User: The target is nascent polypeptide-associated complex protein from the TACK group.

Target sequence: MKKISSRELRRMIKKMGIESMEQLDIEYVEFHYKDGRITRIVNPNVSKIVVAGNTTYQIVGEEEDIEKEEVKEFPEEDIKLVMEQANVDREIAIKALELTNGDIAEAILALKEGGLSGK

Starting minibinder: SPLRINSRAKVGDREVSLDVYQKDPNTLVMELRFGSKKLTAEMPATKLGLEQAAAGIAVQIIQASQAGDEESQRLIEVTMRALARVVEEAERLQ

The predicted pose of the binder on its target:
Amino acid sequence: MKKISSRELRRMIKKMGIESMEQLDIEYVEFHYKDGRITRIVNPNVSKIVVAGNTTYQIVGEEEDIEKEEVKEFPEEDIKLVMEQANVDREIAIKALELTNGDIAEAILALKEGGLSGK
Amino acid sequence: SPLRINSRAKVGDREVSLDVYQKDPNTLVMELRFGSKKLTAEMPATKLGLEQAAAGIAVQIIQASQAGDEESQRLIEVTMRALARVVEEAERLQ
């Protein structure tokens, strides 16, 4: 934060009870709400302010709702079926199911055409 | 009694207005206009709530003032004086 050049400004800052101001170099801020919503602010302006003995953070930027993609829990039997039919590891089977939104047949087909199972 | 603070000032062709009013028994609203910008904050009707909101706005004003010319400096000083007065008036909220 640029230094205040005016004596009057510094006096008023002190009078307001502002004890310190620090600019934080933050890539993004996420708010994880108790109801499961998530919002994100990319490249925010974040200041740490100590006022009246209390630390506060000011965050300025454009907030965007992001749907928390809940980790999709595919049925274990679906994961095993993809693993078996496409001859792939669990992690790969889960990724294929994610890419095909849980469609087992599409996941198996994609893996077989993609060549992981042994061309 | 509801808290109400109105402050108006002019620096050159630029105008500053700061309004603080009580929305309901537990909530204050602060509206700051300078030039084409408007900053609004809602806070608890407490001394600490008002101090924190005023501090946040003050930091934004300081950060936005990168020009360094004399008119911009005077505009910031007028604005900061208005914010400091709001904090002083809030002494009665305790």
């Amino acid at each position: 934060m640029k230094k205040i050049s005016s004596r009057e400004l510094r006096r008023m800052i002190k009078k307001m009870g502002i004890e310190s101001m620090e600019q934080l170099d933050i890539e993004y801020v996420e708010f994880h709400y108790k109801d499961g919503r998530i919002t994100r602010i990319v490249n925010p302006n974040v200041s740490k302010i100590v006022v009246a003995g209390n630390t506060t953070y000011q965050i300025v930027g454009e907030e965007e709702d992001i749907e928390k993609e809940e980790v999709k829990e595919f049925p274990e039997e679906d994961i095993k079926l993809v693993m078996e039919q496409a001859n792939v590891d669990r992690e790969i089977a889960i990724k294929a199911l994610e890419l095909t939104n849980g469609d087992i047949a599409e996941a198996i087909l994609a893996l077989k055409e993609g060549g992981l199972s042994g061309k | 009694s509801p808290l109400r603070i109105n402050s108006r000032a002019k620096v050159g062709d630029r105008e500053v207005s700061l309004d603080v009013y009580q929305k309901d028994p537990n909530t204050l609203v602060m509206e700051l206009r300078f030039g084409s910008k408007k900053l609004t904050a809602e806070m608890p009707a407490t001394k600490l709530g008002l101090e924190q909101a005023a501090a946040g706005i003050a930091v934004q004003i300081i950060q936005a003032s990168q020009a360094g010319d004399e008119e911009s400096q005077r505009l910031i000083e007028v604005t900061m004086r208005a914010l400091a007065r709001v904090v002083e008036e809030a002494e009665r909220l305790q």

Advisor: All structures and binding changes here come from a computational model that predicts and assesses interfaces, not from measurements.

User: Binder A54, in the first helix, only grazes target M16. Could A54→I weaken the interaction?

Advisor: Yes, it likely weakens it. The mutant has no reliably predicted binding position, so contacts cannot explain why. The starting design remains the baseline.

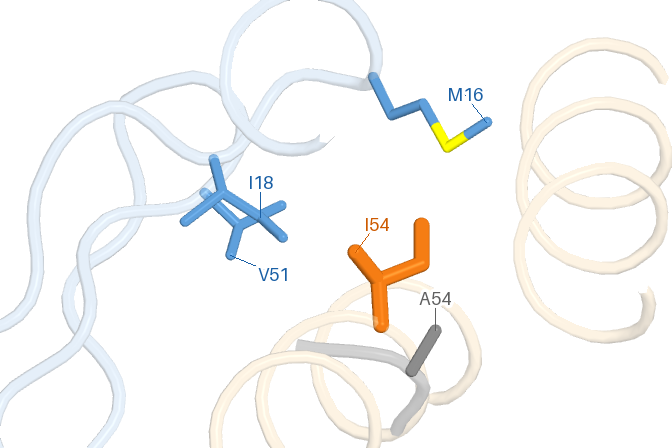
A54→I near target M16, I18 and V51, with the old side chain gray, the new one orange and target residues blue. Dashes in these pictures mark polar contacts in a single prediction; the discussion ignores those that don't recur across predictions.

User: Binder A84, in the second helix, also brushes target M16. Does A84→V give better affinity than the baseline has?

Advisor: Yes, better predicted affinity. Valine nestles against target M12, K15 and M16, probably filling nonpolar space that alanine leaves open. Binder I62, E70 and E77 also gain contacts with target L9, M1 and I4, respectively. This mutant becomes the baseline.

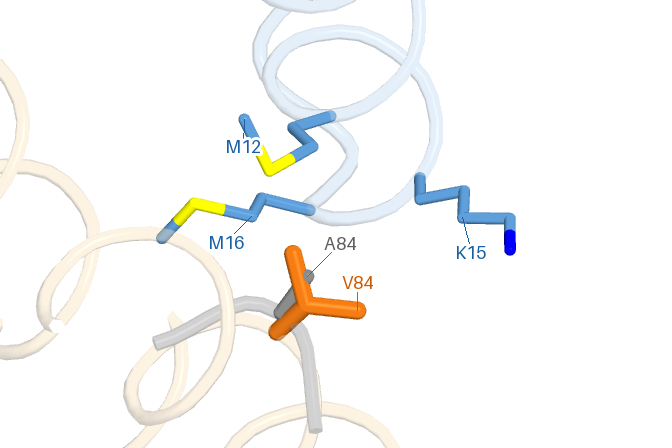
A84→V beside target M12, K15 and M16.

User: With that valine against target M12, K15 and M16, is V84→R harmful or helpful to the complex?

Advisor: Very harmful, the model predicts, and no dependable arrangement emerges. Arginine may be too long for this spot, and its positive charge would sit near target K15. Valine stays.

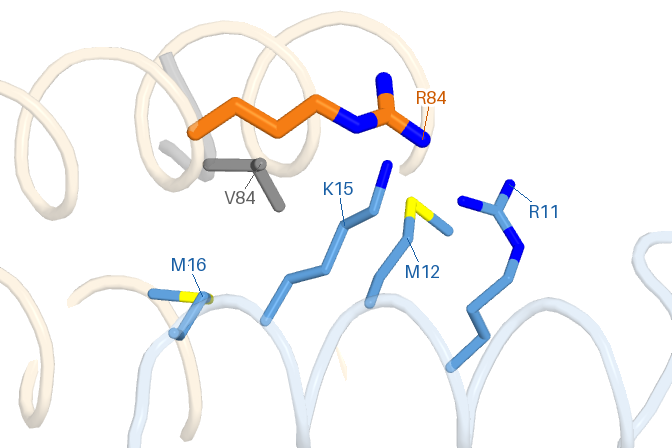
V84→R overlaid on the baseline's pose, with target R11, M12, K15 and M16.

User: Binder Q52, in the first helix, rests on target T56. If we make Q52→A, do we lose affinity?

Advisor: No, predicted affinity is about the same. Alanine only skims target V51 and T56, which suggests that glutamine's contact adds little. The baseline keeps Q52.

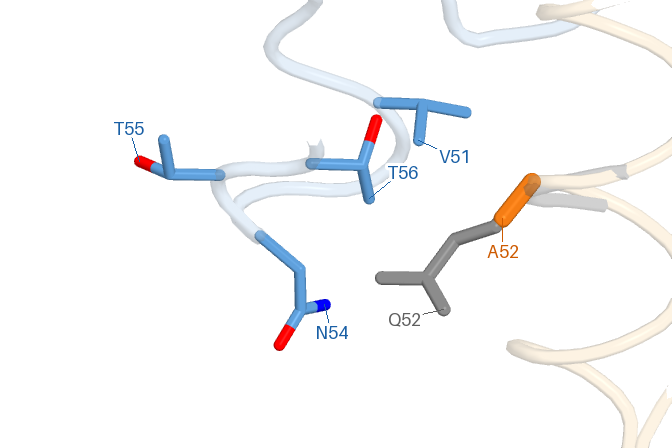
Q52→A near target V51, N54, T55 and T56.

User: Starting again from glutamine against target T56, could Q52→I weaken the interaction?

Advisor: Unlikely; it is predicted to strengthen it. Isoleucine lies against both V51 and T56 on the target's strands, plausibly offering nonpolar bulk that alanine and glutamine lack. Elsewhere, binder I76 reaches target I4 and binder M80 reaches target M16, while binder I62 leaves target M21. The edit joins the baseline.

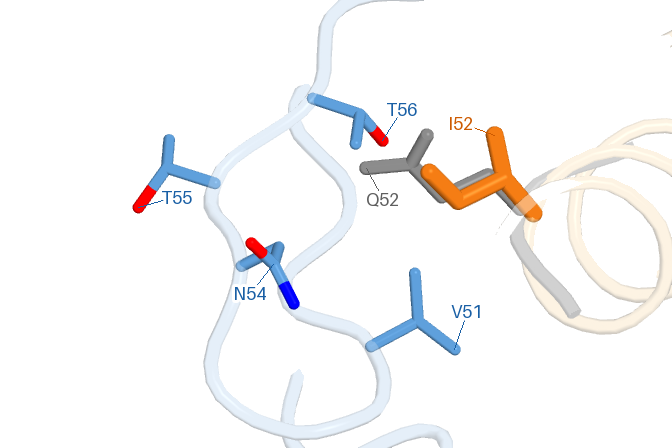
Q52→I near target V51, N54, T55 and T56.

User: Binder E51, in the first helix, makes only faint contact with target V51 and A52. Does E51→V improve on the baseline's affinity?

Advisor: No, predicted affinity is far poorer. The model cannot place this mutant with confidence, leaving the cause unclear. E51 stays.

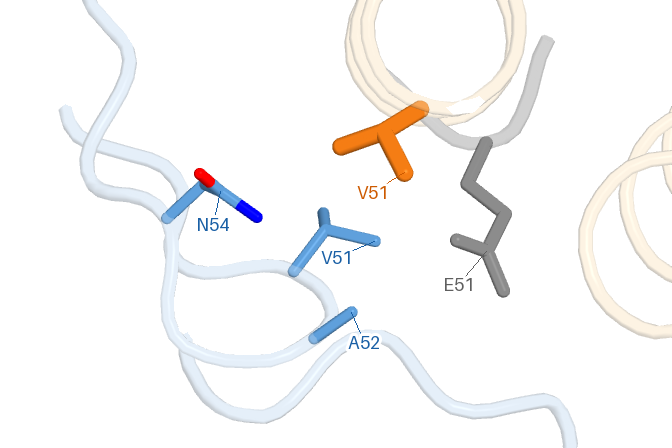
E51→V beside target V51, A52 and N54.

User: Binder V59, further along that helix, sits against target M21 and I49. Is V59→I harmful or helpful?

Advisor: Harmful, by prediction. Isoleucine keeps both partners, but binder I76 loses target I4 and binder M80 loses target M16. The extra carbon may nudge the binder enough to loosen its second helix's contacts. The edit is dropped.

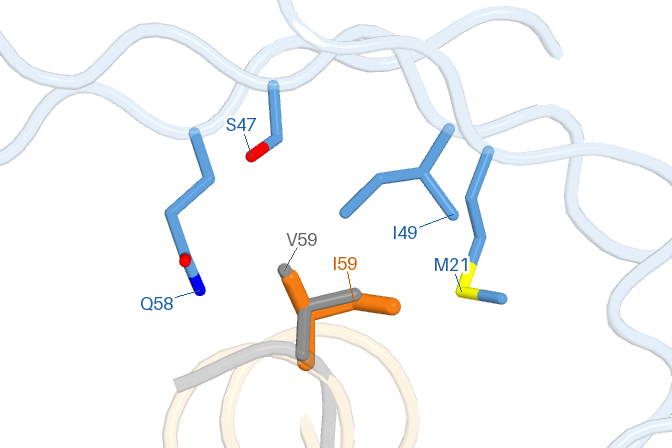
V59→I among target M21, S47, I49 and Q58.

User: Next door, binder Q60 leans on target Q58. If we make Q60→R, do we lose affinity?

Advisor: Yes, predicted affinity falls sharply. Arginine still meets target Q58, and binder I76 loses target I4, which hardly explains so large a drop. The added length or charge may be unwelcome. Q60 stays.

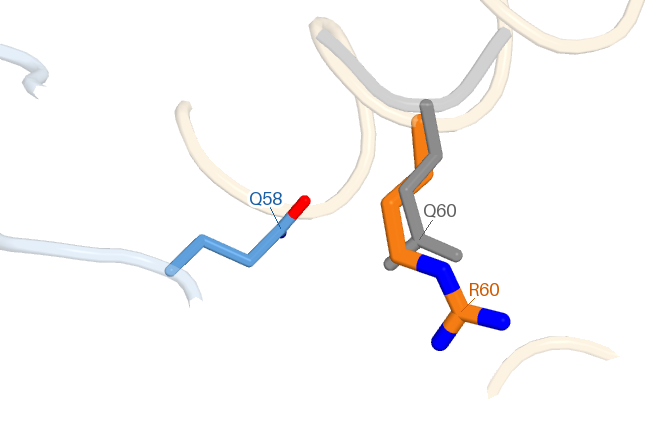
Q60→R beside target Q58.

User: Back at binder V59, against target M21 and I49, could V59→N weaken the interaction?

Advisor: Unlikely; the model expects it to strengthen it. Asparagine retains both contacts and adds hydrogen bonds to target S47 and Q58. Its amide probably satisfies polar groups on these strands, as neither valine nor isoleucine can. Binder R81 also gains target M12, while binder E70 loses target M1. This is the new baseline.

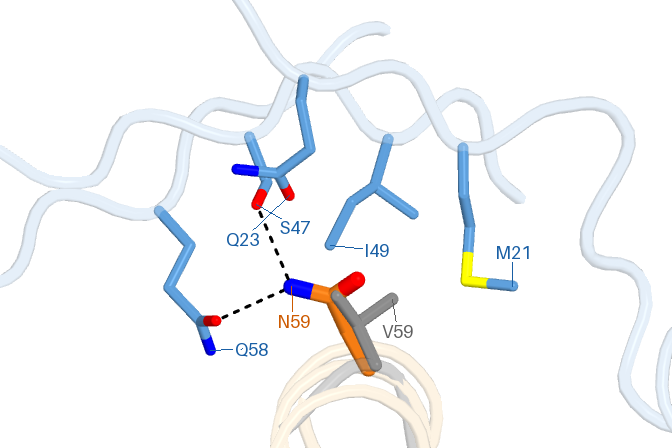
V59→N among target M21, Q23, S47, I49 and Q58.

User: Binder R74, in the second helix, touches M1 at the start of the target chain. Does R74→M give better affinity than the baseline has?

Advisor: No, about equal predicted affinity. Methionine touches target M1 too, so this contact seems not to need a charge. The baseline keeps R74.

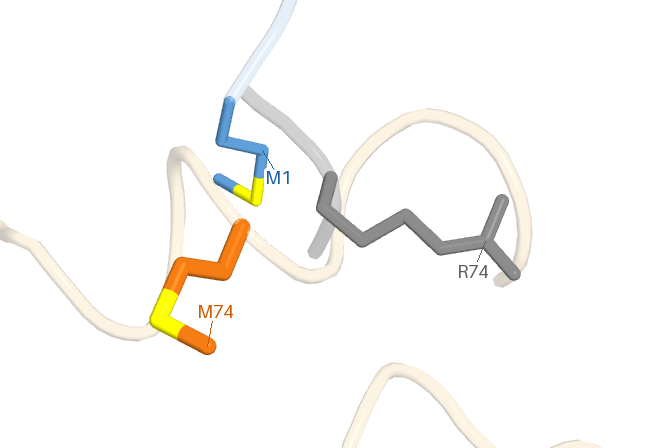
R74→M beside target M1.

User: Binder V87, later in that helix, lies against target M16. Is V87→W harmful or helpful to the complex?

Advisor: Very harmful in the prediction. Tryptophan keeps target M16 and adds a hydrogen bond to the backbone of target K15, but binder A58 loses its contact with that methionine. The large ring may disturb the fit by more than a hydrogen bond can repay. V87 stays.

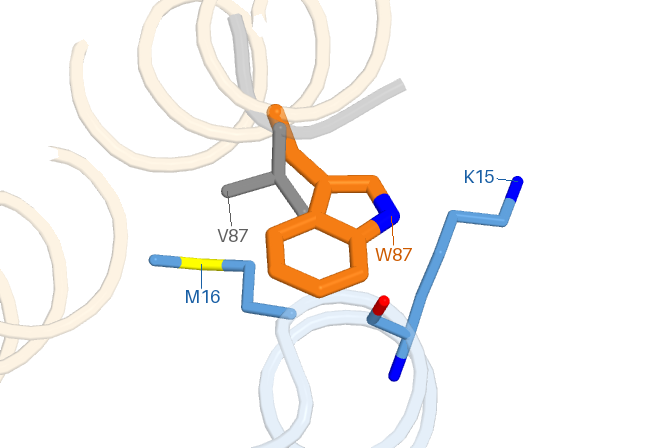
V87→W near target K15 and M16.

User: Binder V84 still contacts target M12, K15 and M16. If we make V84→Q, do we lose affinity?

Advisor: Yes, computed affinity falls. Glutamine keeps target K15 and M16, but both it and binder R81 lose target M12. Taken with alanine and arginine, this suggests a site suited to a compact nonpolar group large enough to fill it. V84 stays.

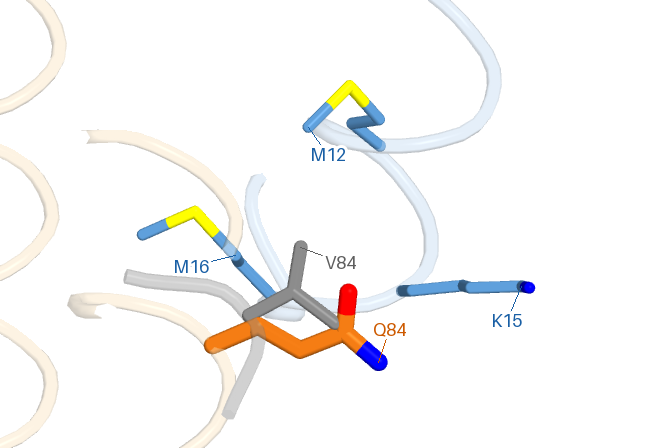
V84→Q beside target M12, K15 and M16.

User: Binder Q63, in the first helix, forms hydrogen bonds with target Q23, N45 and S47. Could Q63→N weaken the interaction?

Advisor: Unlikely; predicted binding stays similar. Yet the shorter asparagine gives up those bonds and only grazes target Q23 and S47, and binder R81 loses target M12. The contacts don't explain this tolerance, though water may replace such bonds at little cost. The baseline keeps Q63.

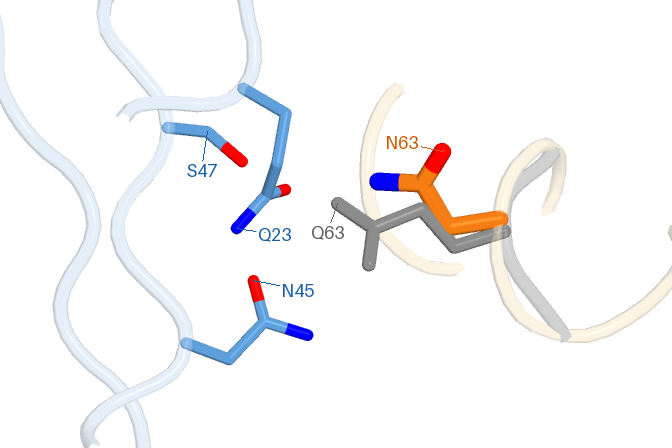
Q63→N near target Q23, N45 and S47.

User: Binder E51 now lightly brushes target M16, V51 and A52. Does E51→D give better affinity than the baseline has?

Advisor: No, about equal affinity is expected. Aspartate still skims target V51 and A52, while binder R74 loses target M1. Shortening the side chain appears tolerable with its negative charge preserved. The baseline is unchanged.

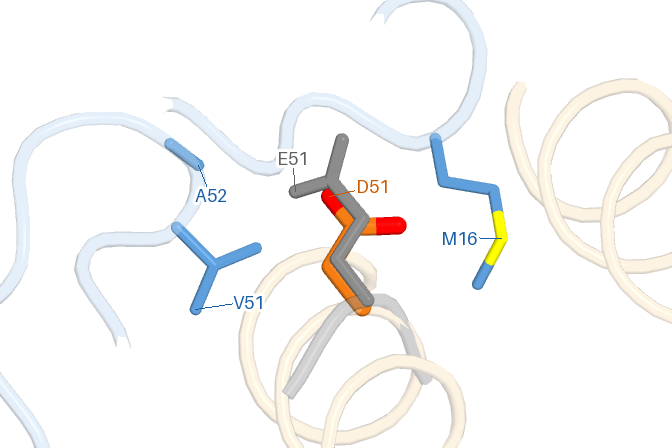
E51→D near target M16, V51 and A52.

User: On this baseline, with glutamate just reaching target M16, V51 and A52, is E51→V harmful or helpful?

Advisor: Predicted to be harmful here too. Valine makes the same faint contacts, but binder I52 loses target V51 and binder R81 loses target M12. Since aspartate is tolerated, charge or polarity may matter here despite little direct contact. E51 stays.

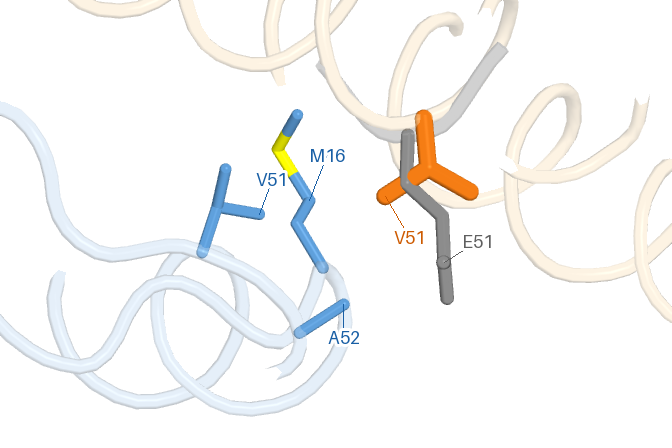
E51→V near target M16, V51 and A52.

User: Binder A55, in the first helix, tucks against target I18 and V51. If we make A55→Q, do we lose affinity?

Advisor: Yes, predicted affinity falls steeply, and the model finds no trustworthy placement. Alanine probably fits a tight nonpolar space with no room for a longer, polar side chain. A55 stays.

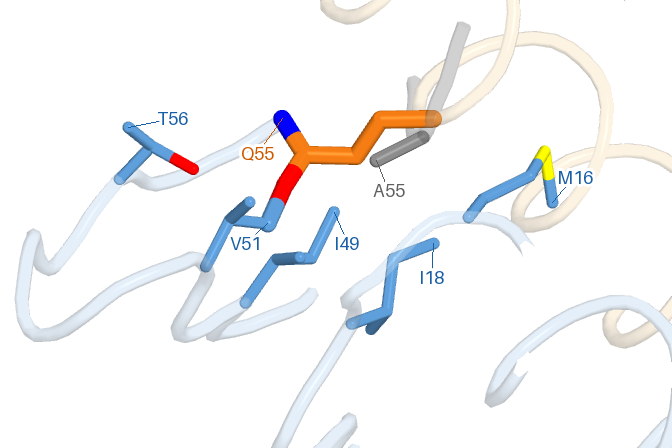
A55→Q among target M16, I18, I49, V51 and T56.

User: Which design comes out best, and what does this target want from a binder?

Advisor: The best carries Q52→I/V59→N/A84→V. It is predicted to bind far better than the start, with moderate confidence in its modelled interface.

Final sequence: SPLRINSRAKVGDREVSLDVYQKDPNTLVMELRFGSKKLTAEMPATKLGLEIAAAGIANQIIQASQAGDEESQRLIEVTMRALVRVVEEAERLQ

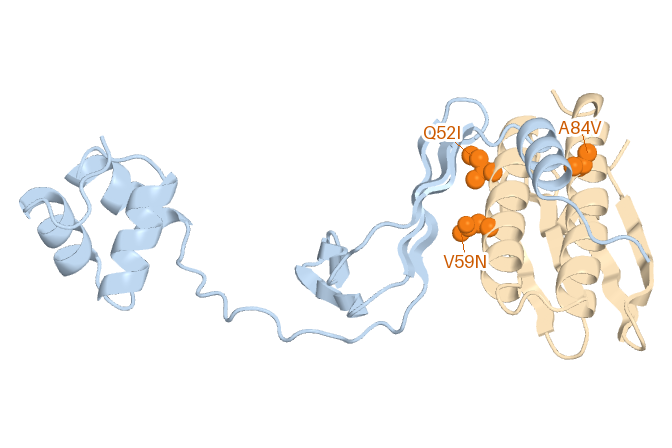
The final complex, with the target pale blue, the binder pale orange and the side chains of Q52→I/V59→N/A84→V as orange spheres.

On the binder's first helix, the predictions favor nonpolar bulk at 52 against target V51 and T56, and small alanines at 54 and 55. At 59 they favor a short amide that touches target M21 and I49 while hydrogen bonding to target S47 and Q58. That same glutamine also meets binder Q60 and the backbone of binder G56.

On the second helix, they favor compact valines at 84 and 87. Together with binder M80 and L83, these cover the target's helical patch of L9, M12 and M16, beside a salt bridge from binder R81 to target E8.

Binder positions 63 and 74 tolerate the edits tried, and 51 accepts either acidic residue. The predictions argue against valine at 51, isoleucine at 54 or 59, glutamine at 55 or 84, arginine at 60 or 84, and tryptophan at 87.